# Side-chain swaps in an antibody Fv modelled against a nucleotidyltransferase domain

A proline near the target's C-terminus lay at the centre of the site, where both antibody chains met it. The target was a nucleotidyltransferase domain-containing protein from the Patescibacteria group, possibly a single domain of it.

Target: MDKKTVITQDLSDLLSRYVARIREAGIPIEKVILFGSHARGTAKPESDIDLCVVSSQFGRDYHTSMVQLRILLSDIDRAVDVVPYTPEDLLDKYDPLAHEIRRYGIPVL

Starting Fv: VH: EVQLVESGGGLVQPGGSLRLSCAASGYTSDFEYVHWVRQAPGKGLEWVGYNRPDNGGTNYNEKFKGRFTISSDKSKNTAYLQMNSLRAEDTAVYYCSREDPLLDEYYWGQGTLVTVSS VL: DIQMTQSPSSLSASVGDRVTITCRASQARESIVAWYQQKPGKAPKLLIYSASNLHTGVPSRFSGSGSGTDFTLTISSLQPEDFATYYCQESFFMILTFGQGTKVEIK

Predicted starting complex, target first:
């Protein structure tokens, strides 16, 4: 039986606004991937939205990339957790989070 | 390298059922989506839905929900489109398309013709 | 649901002409657009992904640009083998929406 992510207009609007801000900040986006409970179809109304933002610009400094992404969430009224990955980070077989994103993630764009 | 071959098309009466297959060779992916896309004669492309072989996830164009079911058998590297309660307007070439959006890999089959006519 | 509207619906051009096809999304959701070429009796062939990235093996005369709601496919110098129908395609949560197509005829 298929698990289905509920794509609400609110979620769609949030993602569009956030992506626009990231691009305006000069960060080229290659992918945005929804993961976690929303992607698995098990989210409750209060569940955090888990997003992986994929950009080759996210280099070796994970902390700096994380701060960049979180600053751009400042006026979004929703609990959003973000992970800044490069395409190569997602291919890492030994990263359990990358494995979760590959198996259950849904590319938003 | 990678080849996708659709099969199972043919002539069927309205109200009938048909199962299409899309067999792949040379392709494996941890992040694979298998799409079905159809094209009525002289018309444009219309997305039917997708299946995720790794986790069984699906999504459908609302137009077909309840009548069409998309599935896969990972051990045979084959995706399926089960079509029920077929109507004349379902006459089309049905394509499968496999995509790994992480690796930016995109493949299309040759299509299989479904004709729904009395 | 989003609609992708292509312009023009058809065009005629000569070999060597610069051809531009546009695609407009009915809403701005920062989605990414792909472009496909389809010749009669054949499956669609991916030309451009992520609005501007040239797919492997596609001639450099093809280019894509745009963002937001407005996207463009350009053929810088039309060749006889470019006679085809072209489709834009938006992807959002892996839901695919195709434009209605633009038929390019070579004079």
């Amino acid at each position: 039986m298929d698990k289905k992510t509920v794509i609400t207009q609110d979620l769609s609007d949030l993602l569009s606004r956030y992506v626009a801000r990231i691009r305006e900040a000069g960060i080229p986006i290659e992918k945005v991937i929804l993961f976690g409970s929303h992607a698995r179809g098990t989210a409750k109304p209060e569940s955090d939205i888990d997003l992986c933002v994929v950009s080759s610009q996210f280099g070796r400094d994970y902390h700096t990339s994380m701060v960049q992404l979180r600053i751009l969430l400042s006026d979004i009224d929703r609990a959003v957790d973000v992970v800044p990955y490069t395409p190569e980070d997602l291919l890492d077989k030994y990263d359990p989070l990358a494995h979760e994103i590959r198996r259950y993630g849904i590319p938003v764009l | 390298e990678v080849q996708l071959v659709e099969s199972g098309g043919g002539l069927v009466q309205p109200g009938g059922s048909l199962r299409l297959s899309c067999a792949a060779s040379g392709y494996t992916s941890d992040f694979e989506y298998v799409h079905w896309v159809r094209q009525a004669p002289g018309k444009g492309l219309e997305w039917v839905g997708y299946n995720r072989p790794d986790n069984g996830g699906t999504n459908y164009n609302e137009k077909f929900k309840g009548r069409f079911t998309i599935s896969s058998d990972k051990s045979k590297n084959t995706a399926y489109l089960q079509m029920n309660s077929l109507r004349a307007e379902d006459t089309a070439v049905y394509y499968c398309s496999r995509e790994d959006p992480l690796l930016d890999e995109y493949y299309w089959g040759q299509g299989t013709l479904v004709t729904v006519s009395s | 649901d989003i609609q992708m509207t292509q312009s023009p619906s058809s065009l005629s051009a000569s070999v060597g002409d610069r051809v531009t096809i546009t695609c407009r999304a009915s809403q701005a959701r920062e989605s990414i657009v792909a472009w496909y070429q389809q010749k009669p009796g054949k499956a669609p062939k991916l030309l451009i992904y992520s609005a501007s990235n040239l797919h492997t093996g596609v001639p450099s005369r093809f280019s894509g640009s745009g963002s937001g709601t407005d996207f463009t496919l350009t053929i810088s110098s039309l060749q006889p083998e470019d006679f085809a129908t072209y489709y834009c395609q938006e992807s959002f949560f892996m839901i695919l929406t195709f434009g209605q197509g633009t038929k390019v005829e070579i004079k």

Structures and outcomes alike were computed rather than measured. Numbering is sequential along each chain: H: and L: mark the heavy and light chains, and unprefixed residues are the target's. Each trial modified, and was compared with, the best design so far, called the template.

The proline, Pro107, belonged to a hydrophobic strand running from Ile106 to Leu109. The heavy chain also reached Lys31 and the helix bearing Arg102, while the light chain reached the helix around Leu15.

## Trial 1: H:threonine 58 to tyrosine, L:glutamate 30 to threonine

Predicted affinity was maintained with these swaps. In CDR-H2, H:Thr58 had grazed Asp2, whereas tyrosine lay against Lys3 and Lys4. In CDR-L1, threonine gave up the glutamate's salt bridge to Arg23 but hydrogen-bonded to Ser16 and touched Leu109. Gains and losses may have cancelled, and the template stayed.

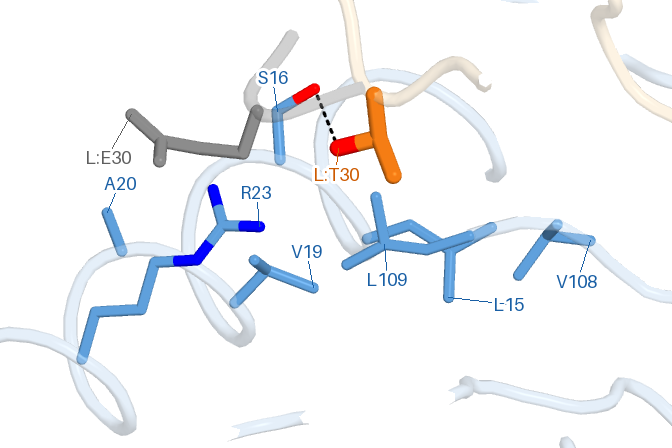
L:glutamate 30 to threonine near Ser16, Arg23 and Leu109, with the old side chain gray, the new one orange and target residues blue. These views use one predicted model apiece and draw its polar contacts as dashes; the text follows the consensus of the predictions, so the two can differ.

## Trial 2: L:glutamate 30 to aspartate, L:serine 91 to proline

The predicted affinity of this variant came out even with the template's. The shorter acid kept a backbone hydrogen bond to Arg23 but lost the salt bridge and contact with Val19 and Ala20, suggesting that these mattered little. In CDR-L3, proline only brushed Val108, as serine had. Neither swap was kept.

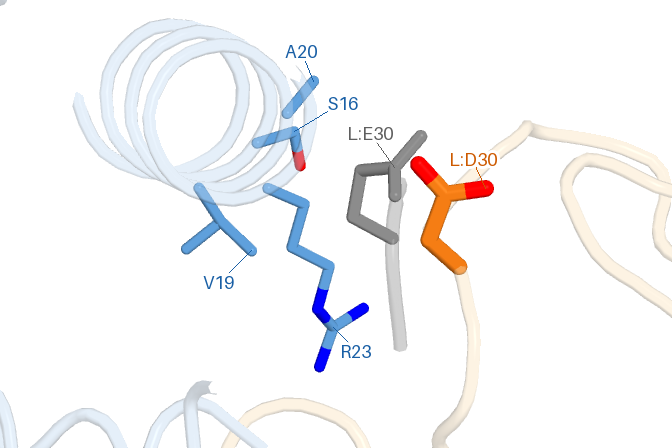
L:glutamate 30 to aspartate beside Val19, Ala20 and Arg23.

## Trial 3: L:isoleucine 32 to alanine

Checked in silico, this CDR-L1 swap looked like an upgrade and became the template. Alanine still touched Leu109. Nearby, L:Phe93 gained contact with Leu34, while L:Arg29 lost its backbone hydrogen bond to Ser16. The light chain may have settled differently, but the contacts did not clearly explain the gain.

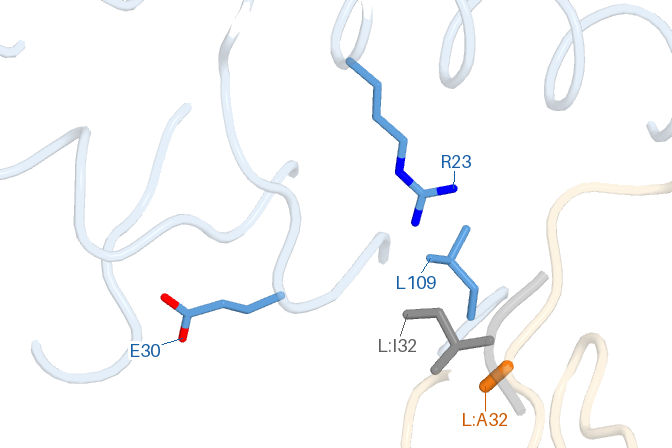
L:isoleucine 32 to alanine with the target's Arg23, Glu30 and Leu109.

## Trial 4: H:leucine 102 to arginine

For this CDR-H3 swap, binding was expected to fall, and it was dropped. Leucine had rested on Leu90. Arginine lay against Leu91 instead, and H:Leu103 lost its own contact there. A charged side chain probably suited this leucine patch poorly, especially with the target's Arg102 close by.

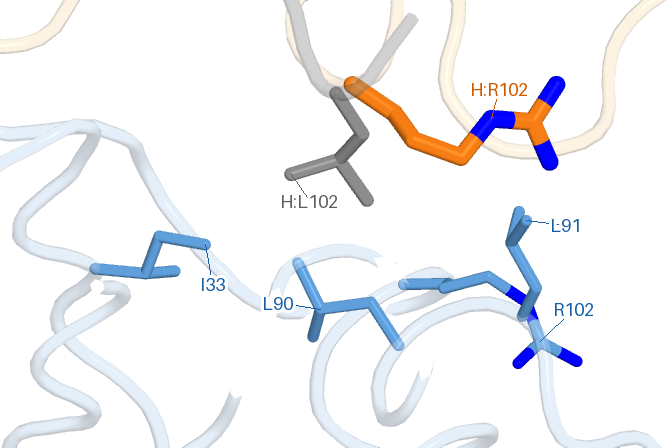
H:leucine 102 to arginine among the target's Leu90, Leu91 and Arg102.

## Trial 5: H:proline 101 to aspartate, L:phenylalanine 93 to tryptophan

This variant was predicted to associate far less readily than the template and was discarded. In CDR-H3, aspartate kept the backbone hydrogen bond to Lys31 but lost proline's contact with Pro107, and the salt bridge from H:Asp104 to Lys31 disappeared. In CDR-L3, tryptophan occupied much the same hydrophobic pocket, gaining Leu11 but losing Ile106 and a backbone bond to Pro107. Either swap could have loosened the fit along the strand.

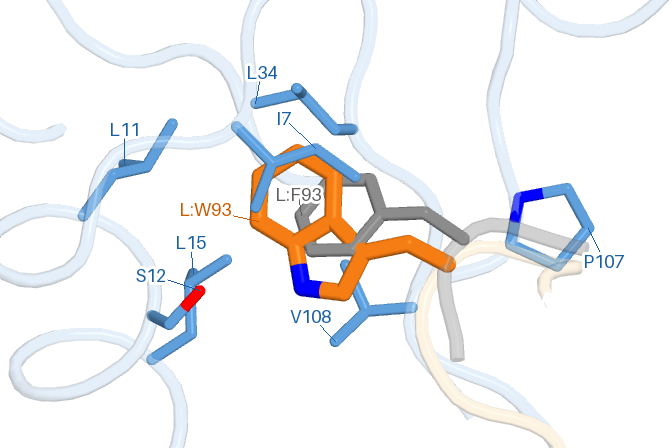
L:phenylalanine 93 to tryptophan amid Ile7, Leu15, Leu34 and Val108.

## Trial 6: H:tyrosine 33 to phenylalanine, H:asparagine 55 to aspartate, H:leucine 102 to histidine

Predicted affinity worsened with these swaps, and none was kept. In CDR-H1, phenylalanine lay against Ile106 and Pro107 but lacked tyrosine's hydrogen bond to the Gly105 backbone, which H:Arg52 now bonded instead. In CDR-H2, both H:Asp55 and its neighbour H:Asp54 were left without the former bonds to Arg103. Histidine left Leu90 to bond with the Arg102 backbone. Leaving Leu90 echoed trial 4, although no swap was isolated.

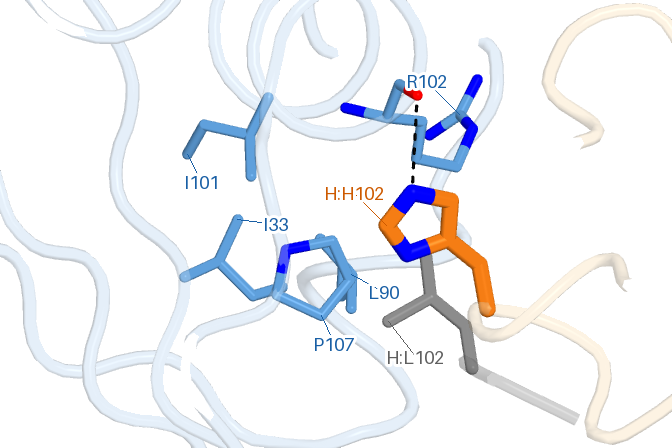
H:leucine 102 to histidine near the target's Leu90 and Arg102.

## Trial 7: H:tyrosine 33 to threonine, H:glycine 57 to isoleucine

Set against the template, this variant came out far behind in predicted affinity and was dropped. Threonine made no stable contact where tyrosine had engaged Gly105 and Pro107, and H:Pro101 also lost Pro107. Isoleucine in CDR-H2 merely skimmed residues including Lys3 and Tyr104. Uncovering Pro107 was a plausible cause, though replacing glycine might also have strained the loop.

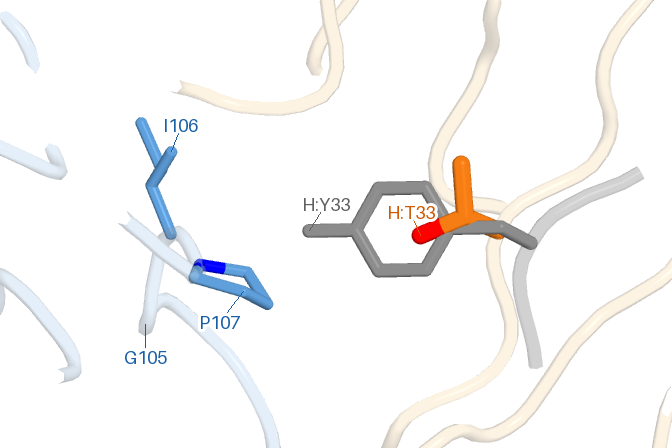
H:tyrosine 33 to threonine opposite Gly105, Ile106 and Pro107.

## Trial 8: L:serine 50 to glycine

In silico, this CDR-L2 swap looked neutral for binding, and the template stood. Neither residue made lasting contact with the target, which probably explained the indifference.

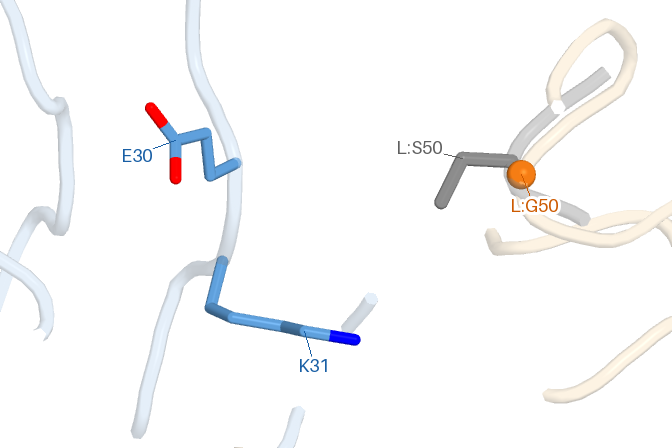
L:serine 50 to glycine with the target's Glu30 and Lys31.

## Trial 9: H:tyrosine 33 to valine, H:arginine 52 to glutamine, H:aspartate 104 to leucine

For these swaps, binding was expected to fall sharply, and they were discarded. Valine, like threonine, made no stable contact. In CDR-H2, arginine had hydrogen-bonded to the backbone of Arg102 and Arg103, at a helix end where carbonyls tend to welcome a positive donor; glutamine bonded only to Gly105. Leucine could not retain the salt bridge to Lys31, and H:Pro101 lost its bond there too. Any of these losses could have contributed.

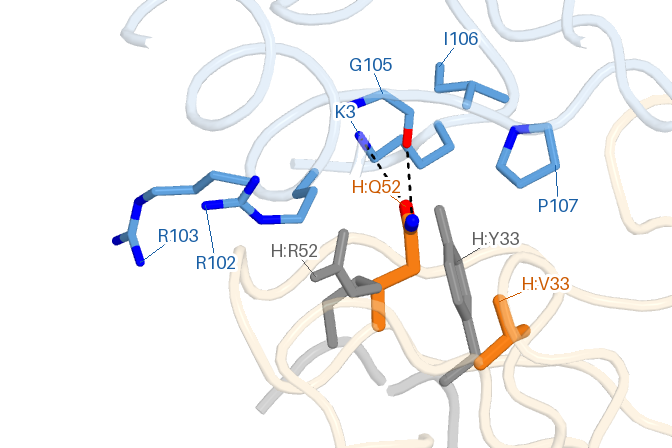
H:arginine 52 to glutamine and H:tyrosine 33 to valine beside Arg102, Arg103, Gly105 and Pro107.

## Trial 10: H:arginine 52 to aspartate, H:leucine 102 to valine, L:glutamate 30 to isoleucine

This variant was predicted to associate far less readily than the template and was not kept. It could not be placed reliably on the target, so its contacts were unknown. Aspartate could not donate arginine's hydrogen bonds, valine shortened the side chain facing Leu90, and isoleucine removed the charge paired with Arg23. Their effects could not be separated.

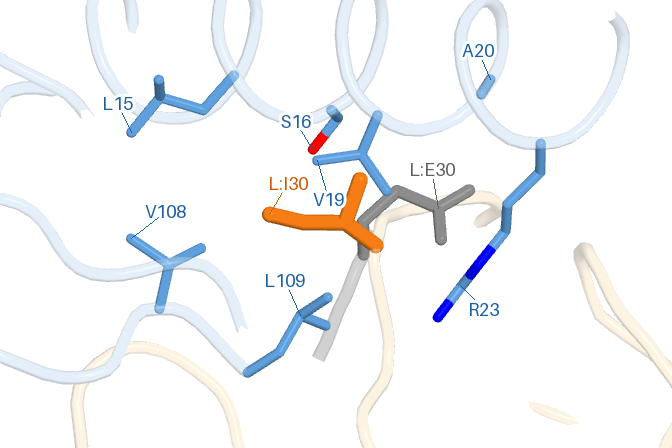
L:glutamate 30 to isoleucine with Ser16, Val19 and Arg23.

## Trial 11: H:proline 101 to glutamine, L:phenylalanine 93 to serine, L:methionine 94 to valine

Predicted affinity worsened greatly with these swaps, leaving the template unchanged. Glutamine retained Pro107 and added a hydrogen bond to Lys31, and valine touched Pro107 as methionine had. Serine, however, only skimmed the pocket that phenylalanine had filled and lost its backbone bonds to Pro107 and Val108. The emptied pocket was the likeliest cause, and new light-chain hydrogen bonds to Gln9 and Ser12 did not compensate.

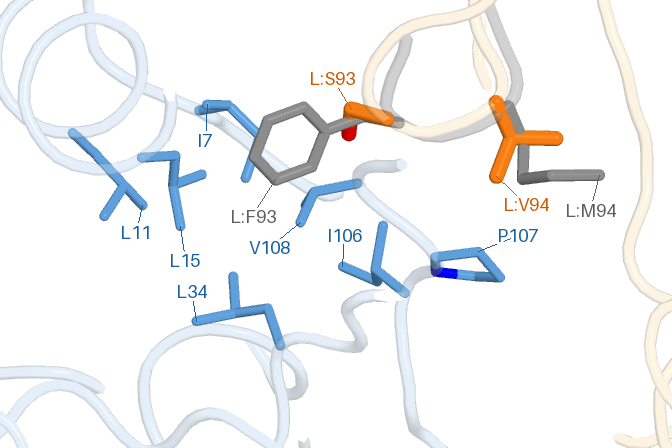
L:phenylalanine 93 to serine and L:methionine 94 to valine near Ile7, Leu15, Pro107 and Val108.

## Trial 12: L:glutamate 30 to isoleucine, L:isoleucine 95 to leucine

The predicted affinity of this variant came out ahead, making it the template. L:Ile30 exchanged the Arg23 salt bridge for a hydrophobic seat among Leu15, Val19, Val108 and Leu109, with a backbone hydrogen bond to Ser16. In CDR-L3, leucine grazed Ile7 just as isoleucine had. The contacts thus pointed to L:Ile30, without isolating it, and suggested that the heavy-chain swaps had caused the fall in trial 10.

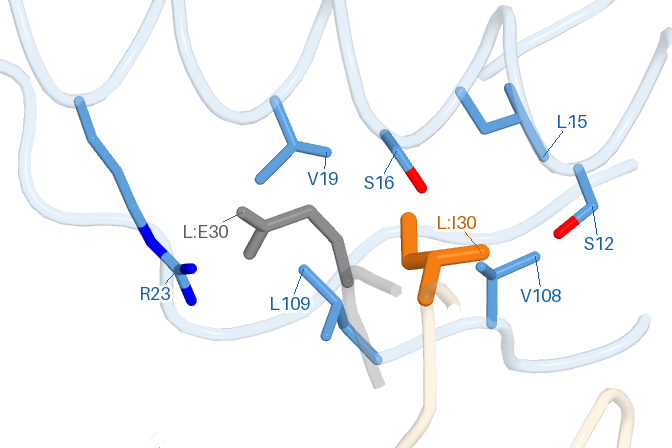
L:glutamate 30 to isoleucine among Leu15, Val19, Val108 and Leu109.

## Trial 13: H:tyrosine 33 to phenylalanine, L:alanine 32 to isoleucine, L:phenylalanine 92 to tyrosine

In silico, these swaps looked like an upgrade, and all were carried forward. H:Phe33 covered Ile106 and Pro107, while H:Arg52 again took over the Gly105 bond. L:Ala32 had by now only grazed Val108, whereas the restored isoleucine spanned Pro107 to Leu109. Its value, given trial 3, may have depended on its neighbours. In CDR-L3, tyrosine kept contact with Ile7 and Ser12 and added a hydrogen bond to Ser12. No swap could be credited alone.

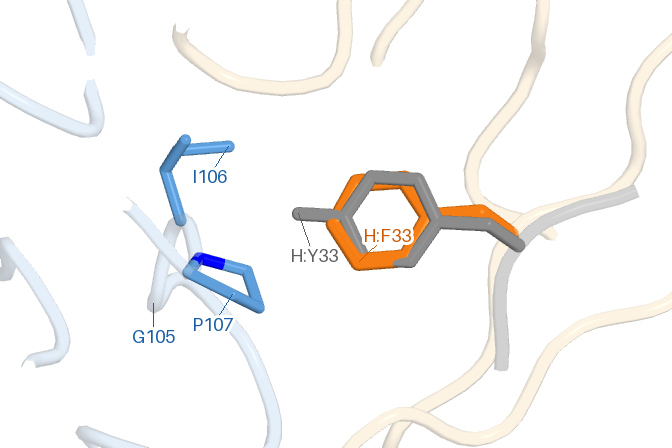
H:tyrosine 33 to phenylalanine against Gly105, Ile106 and Pro107.

## Trial 14: H:phenylalanine 31 to aspartate, H:aspartate 104 to asparagine, L:leucine 95 to isoleucine

For these swaps, binding was expected to hold, and the template remained. In CDR-H1, aspartate surrendered phenylalanine's contacts with Ile33 and Pro107 and took over the Arg102 salt bridge from H:Asp30. H:Leu102 reached Ile33, perhaps compensating, but lost Leu91. Asparagine hydrogen-bonded to Lys31 in place of a salt bridge, and L:Ile95 touched Ile7 more lightly than leucine had.

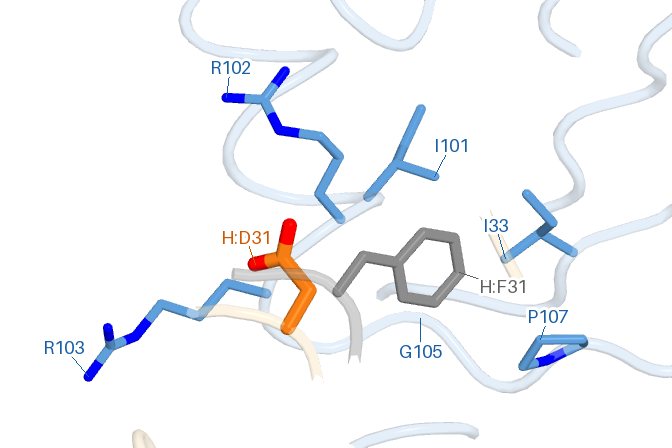
H:phenylalanine 31 to aspartate near the target's Ile33, Arg102 and Pro107.

## Trial 15: H:aspartate 104 to asparagine

This variant was predicted to associate about as readily as the template, which was retained. The salt bridge to Lys31 again became a hydrogen bond. Tested alone, the swap suggested that a neutral polar partner sufficed there.

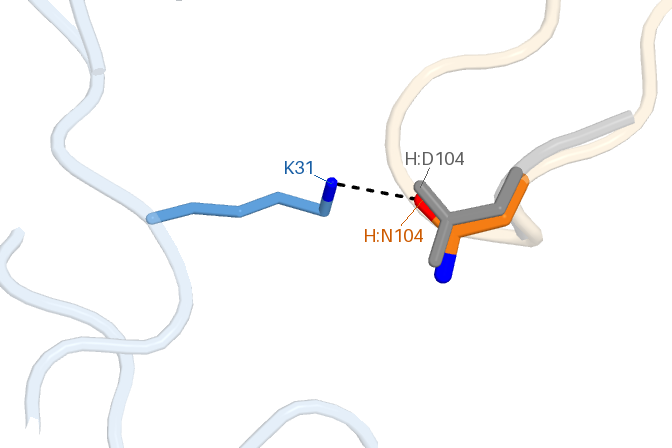
H:aspartate 104 to asparagine beside Lys31.

## The final design

The best design came from trial 13. It had a confidently modelled interface and was predicted to bind far better than the start, from which it differed by H:Phe33, L:Ile30, L:Tyr92 and L:Leu95.

Final Fv: VH: EVQLVESGGGLVQPGGSLRLSCAASGYTSDFEFVHWVRQAPGKGLEWVGYNRPDNGGTNYNEKFKGRFTISSDKSKNTAYLQMNSLRAEDTAVYYCSREDPLLDEYYWGQGTLVTVSS VL: DIQMTQSPSSLSASVGDRVTITCRASQARISIVAWYQQKPGKAPKLLIYSASNLHTGVPSRFSGSGSGTDFTLTISSLQPEDFATYYCQESYFMLLTFGQGTKVEIK

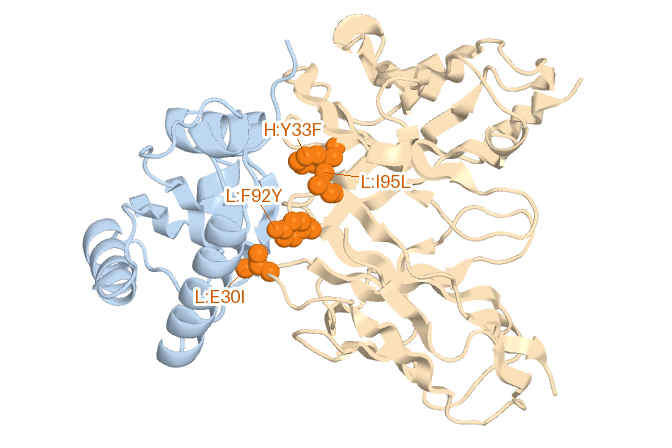
The whole final complex, with the target pale blue, the binder pale orange and side chains that differ from the start as orange spheres.

## What this target wants from a binder

The predictions favored hydrophobic cover along the strand from Ile106 to Leu109: an aromatic ring at H:33, proline at H:101, isoleucine at L:30 and phenylalanine in the pocket at L:93. They also favored leucine at H:102 against Leu90, and H:Arg52 and H:Asn55 as donors to the backbone around Arg103. L:Ile32 and L:Tyr92 suited the final setting, although most of these preferences were inferred from combined swaps.

Salt bridges to Arg23 and Lys31 appeared dispensable, and L:50 tolerated glycine. The changes to avoid, by these predictions, were arginine at H:102 and, less certainly, small side chains at H:33, serine or tryptophan at L:93, and loss of the arginine at H:52.